Q: The target is a DinB family protein from a Thorarchaeota archaeon: MVTIASVLLDGFTHEAKQVRVVIEATQGVDPKFQAKQGMRTLVQLSNHLAQSPQMDLAVLLGEIAKPEQAQAMEKKLNRDSLPDILKVFDQGVDSVSKYVKKLTDKEILDPKVKPFYEQGPPKRWVDYLQELTTHMAMHKMQLWMYLKLAGKQVDMMTYYGVKH

The starting nanobody, numbered sequentially, is: QVQLVESGGGVVQAGGSLRLSCAASGSNYVIIAMAWYRQAPGNVRRLVAAITSEFGIINYEDSVRGRFTISRDNAENTVSLQMNSLKPEDTAIYYCNVRHRKKGGYEQEESWGQGTQVTVSS

Predicted complex (target, then binder):
Amino acid sequence: MVTIASVLLDGFTHEAKQVRVVIEATQGVDPKFQAKQGMRTLVQLSNHLAQSPQMDLAVLLGEIAKPEQAQAMEKKLNRDSLPDILKVFDQGVDSVSKYVKKLTDKEILDPKVKPFYEQGPPKRWVDYLQELTTHMAMHKMQLWMYLKLAGKQVDMMTYYGVKH
Amino acid sequence: QVQLVESGGGVVQAGGSLRLSCAASGSNYVIIAMAWYRQAPGNVRRLVAAITSEFGIINYEDSVRGRFTISRDNAENTVSLQMNSLKPEDTAIYYCNVRHRKKGGYEQEESWGQGTQVTVSS
Repeated sequence: MVTIASVLLDGFTHEAKQVRVVIEATQGVDPKFQAKQGMRTLVQLSNHLAQSPQMDLAVLLGEIAKPEQAQAMEKKLNRDSLPDILKVFDQGVDSVSKYVKKLTDKEILDPKVKPFYEQGPPKRWVDYLQELTTHMAMHKMQLWMYLKLAGKQVDMMTYYGVKH
Repeated sequence: QVQLVESGGGVVQAGGSLRLSCAASGSNYVIIAMAWYRQAPGNVRRLVAAITSEFGIINYEDSVRGRFTISRDNAENTVSLQMNSLKPEDTAIYYCNVRHRKKGGYEQEESWGQGTQVTVSS
């Protein structure tokens, strides 16, 4: 039976596979590369993207309840090497998938989710879960552009998760 | 209605160890995080360590980092604090804290234990 959770997870995991390829493509690129002064370095952006699945869910669950806690978790999840960054990403994708898979259609549609940044009334899981996918996609595009600017031979096939 | 049962306090010499434990019980609540706070005489209650339920996000007060270890058992809703290399400055009443919400609700609430005395002598 098709559930709302299964549809959301299909999109999330499809995007996550593509994201993983773009993170892998940072291999051999200068980790200190910046697109412009004041922007993240390549390694900072790679870490931010890799952390985003579990960070986003932790905020939605109320486990991160203020910006200082998010900053602290980010520091603890930062890694220096590509294999370790990918491990953080894979663990986060798995955690999101396991949590979302357990949600019923009733739970996903019930307005009981209120992250700390939400100024209005609580919203539904469905209102936020699509944003986990778009958040990854946004930073995937950013990371792909960094690779292009840094001189790495990548194209739109790389962006869509096709290795050369 | 979350009920907290704390144990493990006592008196120990400097350099010694103690283990605190806190079990949360009740129905219709989802535990978000469990924590230990402490309050020394004449001071405000301050966070010592916290751990979250789903991701196990751990936060320590700087003065206890490397000496104290927080851990939890989600199946039994129990949090423990292993305190090693204790110093006289660690003397305080230690309080278990549970951050939770009602099942089917979104408002976060806190519940506190009665406190357990830890005294570290020179």

A: All structures and binding effects discussed here are computed, not measured.

Q: Binder Thr52, in CDR2, hydrogen-bonds to target Glu63, while Gly105, in CDR3, grazes target Lys112. Is weaker binding predicted with T52I+G105S?

A: Yes, far weaker binding is predicted, and no reliable pose emerges. Isoleucine lacks threonine's hydroxyl, a plausible cause, though G105S may contribute. The starting design remains the reference, the best so far, on which each variant is built.

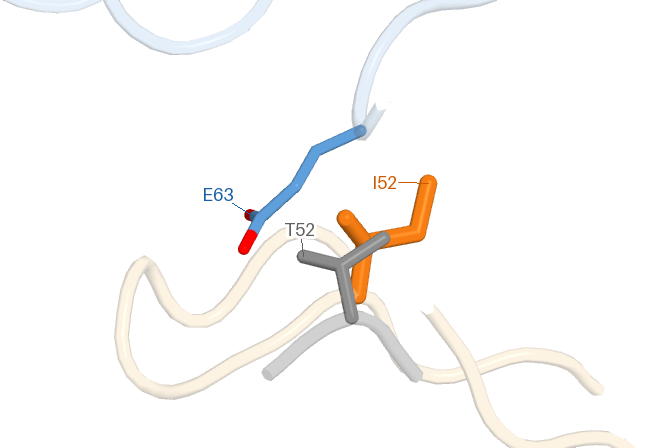
T52I is overlaid on the earlier pose near target Glu63, with the old side chain gray, the new orange and target residues blue. Only one of the repeated predictions is pictured each time, with dashes for its possible hydrogen bonds; the text goes by what most predictions agree on, which may be fewer bonds.

Q: T52N+N59R replaces the same threonine and CDR2's Asn59, which brushes target Lys76. Is binding predicted to improve?

A: No, it is predicted to be far worse, with no dependable placement. Asparagine can hydrogen-bond, so threonine's shape may matter too. Alternatively, target Lys76 may repel the new arginine.

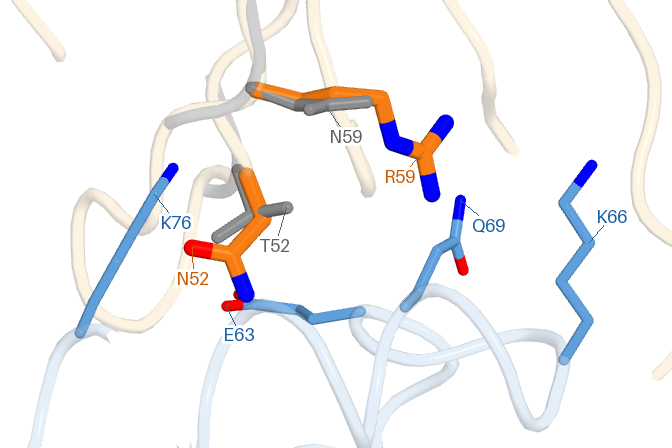
T52N+N59R is overlaid on the earlier pose near target Glu63 and Lys76.

Q: In CDR2, Ser53 and Phe55 bond to target Glu63 through their backbones, and Phe55 lies against target Gln54, Leu57, Ala58, Leu61 and Ser95. Is S53H+F55T expected to make the binder less sticky?

A: No, it is predicted to be about equally sticky, so the reference stands. Both backbone bonds survive. Threonine loses target Leu61 and Ser95 but adds hydrogen bonds to target Gln54 and Glu63, which may compensate.

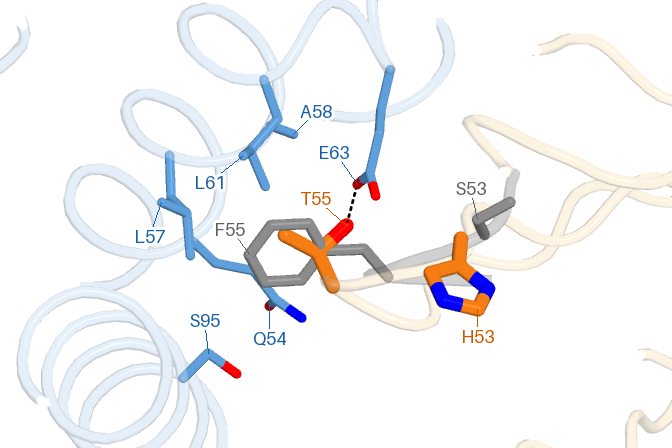
S53H+F55T is shown with target Gln54, Leu57, Ala58 and Glu63.

Q: CDR2's Glu54 touches target Leu61, and its backbone bonds to target Glu63. CDR3's Gly104 makes a backbone bond to target Lys112. Would E54F+G104Y be expected to bind less well?

A: No, better binding is expected, and this becomes the reference. Both backbone bonds persist, and Phe54 contacts target Leu57, Leu61, Ser95 and Tyr99. A ring probably suits this largely hydrophobic helical patch better than a charge, although the two substitutions are not separated.

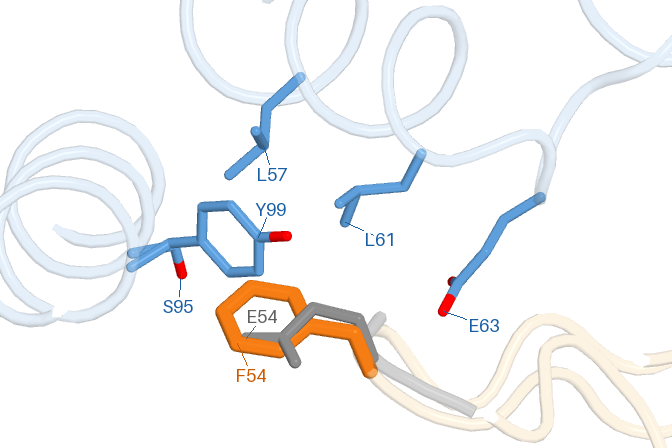
E54F is shown among target Leu57, Leu61, Ser95 and Tyr99.

Q: Binder Ser53 has its backbone bond to target Glu63, and CDR3's Arg99 bonds to the backbone of target Gly62. Is S53N+R99I modelled to bind better?

A: No, predicted binding is worse. Asn53 keeps the backbone bond, but Ile99 makes no lasting contact. Losing arginine's hydrogen-bond donors may explain the decline.

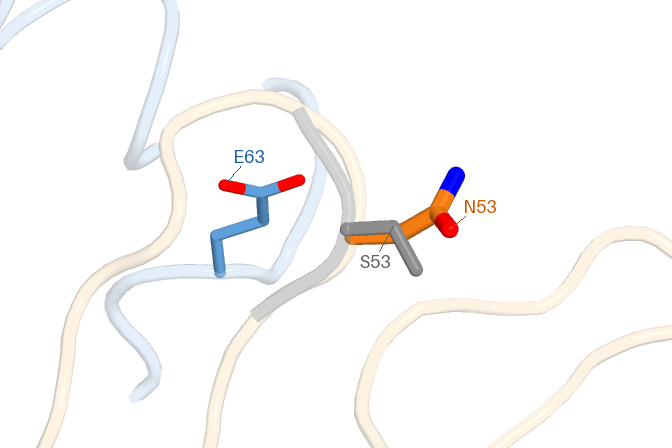
S53N is shown beside target Glu63.

Q: CDR1's Ile32 rests against target Gly62 and Glu63, and binder Phe54 covers the helical patch. With I32N+F54G, is the binder expected to become less sticky?

A: Yes, far less sticky in the prediction, and its placement is uncertain. Both substitutions remove nonpolar surface, so either could undermine the interface.

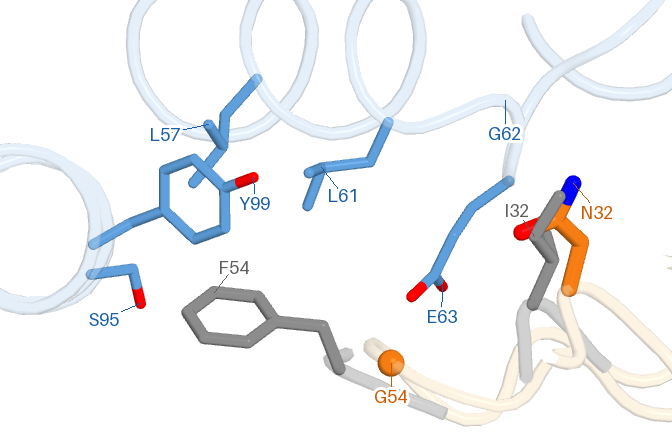
I32N+F54G is shown with target Leu57, Leu61, Gly62 and Glu63.

Q: Y29S+F54Y changes that same phenylalanine and CDR1's Tyr29, which has no consistent target contact. Is weaker binding predicted?

A: No, better binding is predicted, making this the reference. Tyr54 keeps the ring contacts and adds hydrogen bonds to the backbones of target Ser95 and Tyr99. Its hydroxyl is the likely benefit, though Ser29, still without steady contact, could help indirectly.

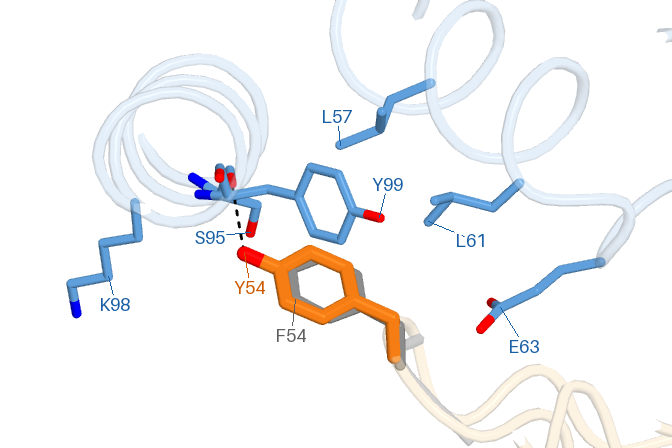
F54Y is shown with target Leu57, Leu61, Ser95 and Tyr99.

Q: Binder Thr52 bonds to target Glu63, while CDR3's Tyr106 leans on target Lys112, Lys114 and Pro122. Is predicted binding better with T52V+Y106G?

A: No, it is computed to be far worse, with no convincing pose. Valine mimics threonine's shape without the hydroxyl, and glycine removes the ring altogether. Either loss could be responsible.

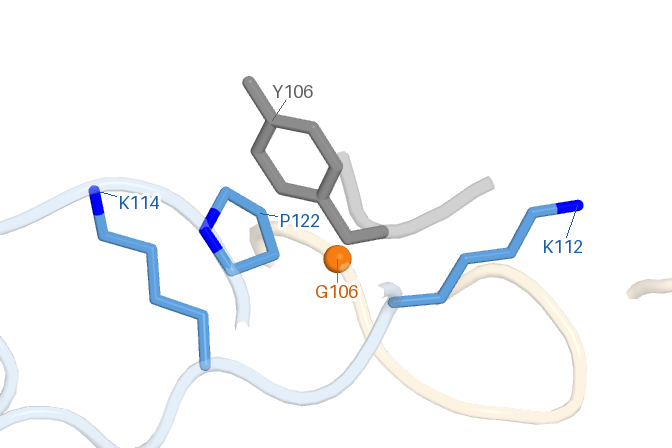
Y106G is shown with target Lys112, Lys114 and Pro122.

Q: Binder Phe55 sits on the helical patch, and the backbone of CDR2's Ile58 bonds to target Lys76. Is F55W+I58E expected to reduce stickiness?

A: Yes, predicted stickiness falls sharply, and the binder cannot be placed reliably. Tryptophan may be too bulky here, or glutamate may unsettle CDR2.

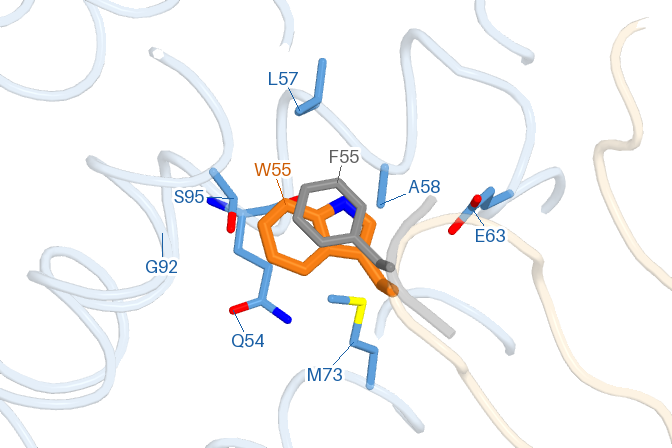
F55W is shown with target Gln54, Leu57, Ala58 and Ser95.

Q: CDR2's Ile57 nestles against target Ile64 and Met73, and binder Arg99 bonds to target Gly62. Would I57L+R99D be expected to bind less well?

A: Yes, much weaker binding is predicted. The leucine keeps both contacts, whereas Asp99 has no stable partner. That suggests the cost lies in losing arginine's bond, perhaps compounded by a negative charge near target Glu63.

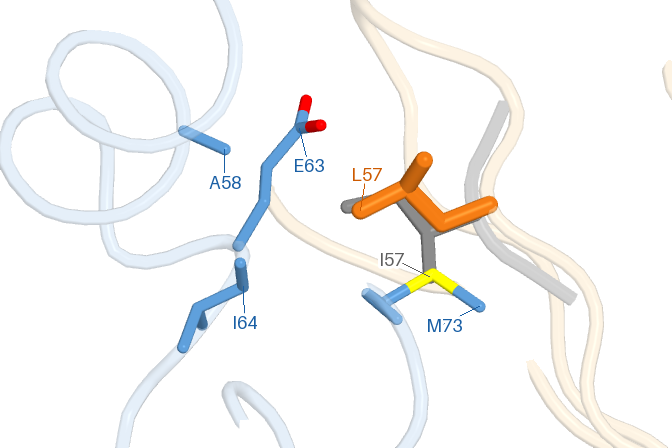
I57L is shown with target Ile64 and Met73.

Q: CDR1's Val30 makes no regular contact, while binder Tyr54 covers and hydrogen-bonds to the helical patch. Does V30I+Y54N improve predicted binding?

A: No, modelled binding is far worse. Ile30 stays uninvolved. Asn54 gains a bond to target Glu63 but loses target Leu57, Ser95 and Tyr99, so an extra polar contact apparently cannot replace the ring.

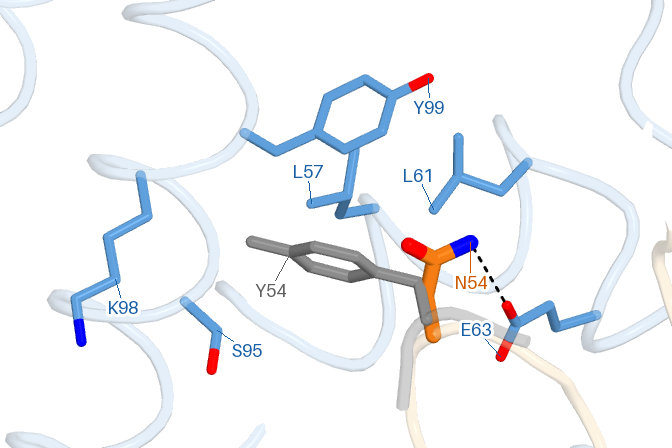
Y54N is shown with target Leu61, Glu63, Ser95 and Tyr99.

Q: In CDR3, Arg101 has no steady partner, and Tyr106 meets target Lys112, Lys114 and Pro122. Is the binder expected to be less sticky with R101Y+Y106K?

A: Yes, it is predicted to be far less sticky, without a trustworthy pose. Swapping a ring for a positive charge beside two target lysines is plausibly unfavorable, though R101Y may also matter.

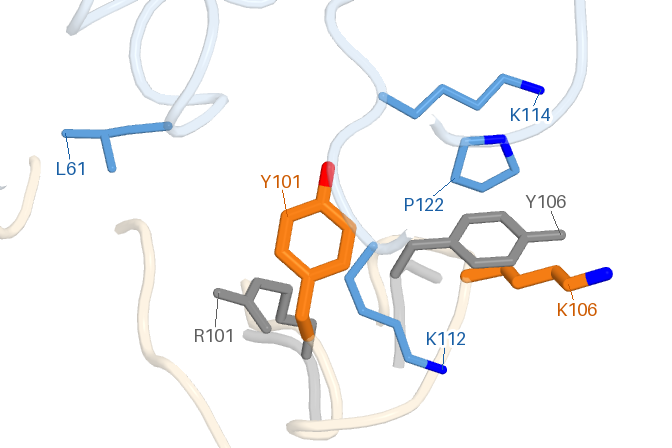
R101Y+Y106K is shown with target Leu61, Lys112, Lys114 and Pro122.

Q: Binder Ser53 and Phe55 both make backbone bonds to target Glu63, with the ring on the helical patch. Is weaker binding predicted for S53I+F55N?

A: Yes, far weaker binding is predicted. Ile53 loses its backbone bond, and Asn55 leaves the patch for target Glu63. The tolerated S53H+F55T keeps that bond and some patch contact, which may explain the difference.

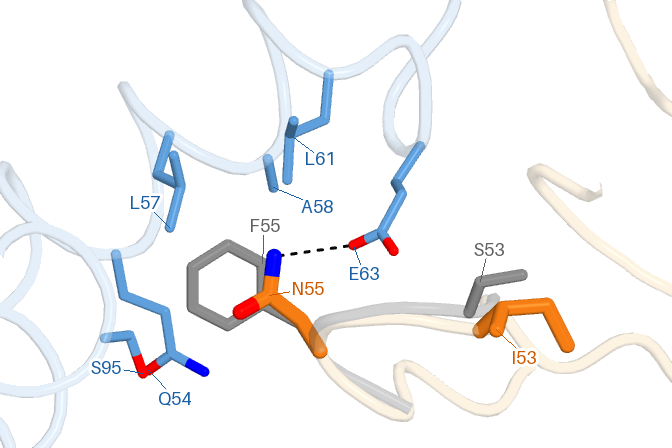
S53I+F55N is shown with target Gln54, Leu57, Leu61 and Glu63.

Q: Binder Ile32 touches target Gly62 and Glu63, and binder Tyr54 spans the helical patch. Is I32L+Y54R expected to bind better?

A: No, far worse binding is predicted. Leu32 retains only target Gly62, and Arg54 only its backbone bond. Nearby, binder Ser53 loses its bond and Phe55 shifts toward target Met73, suggesting that the pair disturbs how CDR2 sits.

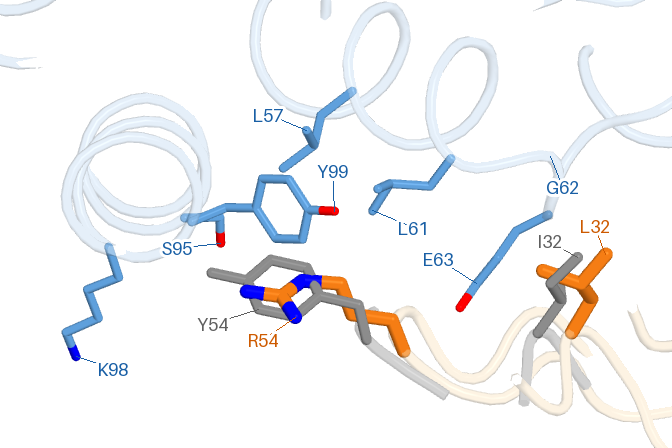
I32L+Y54R is shown with target Leu61, Gly62, Glu63 and Tyr99.

Q: In CDR3, Tyr104 now only skims target Lys106 and Asp110, and the binder's Glu110 has no persistent contact. Is Y104S+E110N expected to make the binder less sticky?

A: No, it is predicted to be stickier and becomes the reference. Ser104 merely grazes target Lys112, and binder Asn110 finds no steady partner, so the contacts do not explain the gain.

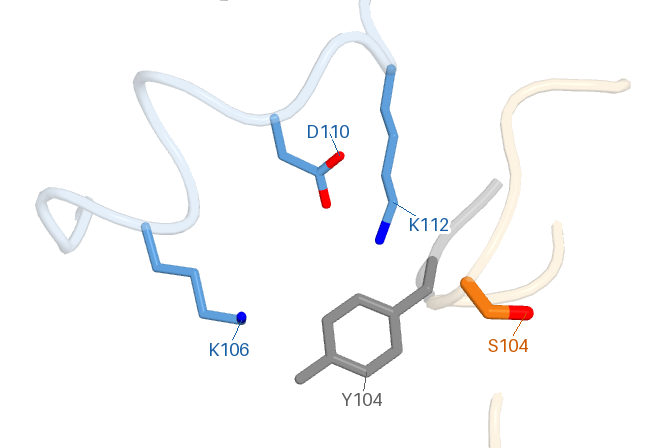
Y104S is shown with target Lys106, Asp110 and Lys112.

Q: Binder Ile57 contacts target Ile64 and Met73, while binder Gly105 brushes target Lys112. Would I57W+G105W be expected to bind less well?

A: No, comparable binding is expected, and the reference stays. Trp57 additionally reaches target Gln54, Met55, Ala58 and Leu77, while binder Trp105 remains peripheral. Binder Phe55 loses target Leu61, possibly offsetting the wider contact.

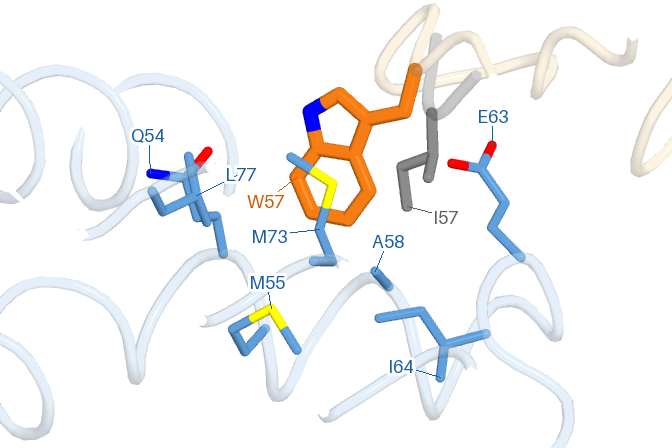
I57W is shown with target Met55, Ile64, Met73 and Leu77.

Q: Which design comes out best overall?

A: The one carrying Y29S+E54Y+G104S+E110N, predicted to bind far better than the start and modelled with a confident interface: QVQLVESGGGVVQAGGSLRLSCAASGSNSVIIAMAWYRQAPGNVRRLVAAITSYFGIINYEDSVRGRFTISRDNAENTVSLQMNSLKPEDTAIYYCNVRHRKKSGYEQENSWGQGTQVTVSS

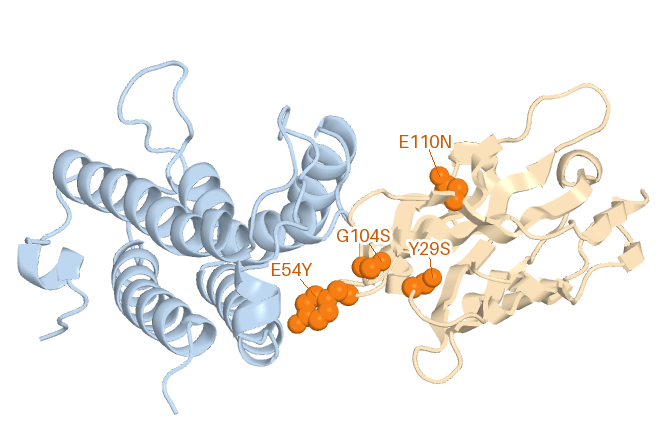
The final complex shows the target in pale blue and the binder in pale orange, with side chains that differ from the start as orange spheres.

Q: What does this target want from a binder?

A: The predictions favor a CDR2 that holds target Glu63 through the Thr52 hydroxyl and the backbone of positions 53 to 55. They favor an aromatic residue at binder position 54, preferably tyrosine, against target Leu57, Leu61, Ser95 and Tyr99. Binder position 55 appears to need some contact with the helical patch, from phenylalanine or threonine, while position 57 suits a hydrophobic side chain against target Ile64 and Met73, with no evident gain from extra bulk.

Around that core, they favor keeping binder Ile32 and Arg99 at target Gly62, and binder Tyr106 against target Lys112, Lys114 and Pro122. They disfavor replacing Thr52, putting small or charged residues at 54, or putting asparagine or tryptophan at 55. Because the substitutions all come in pairs, each single-position preference remains an inference.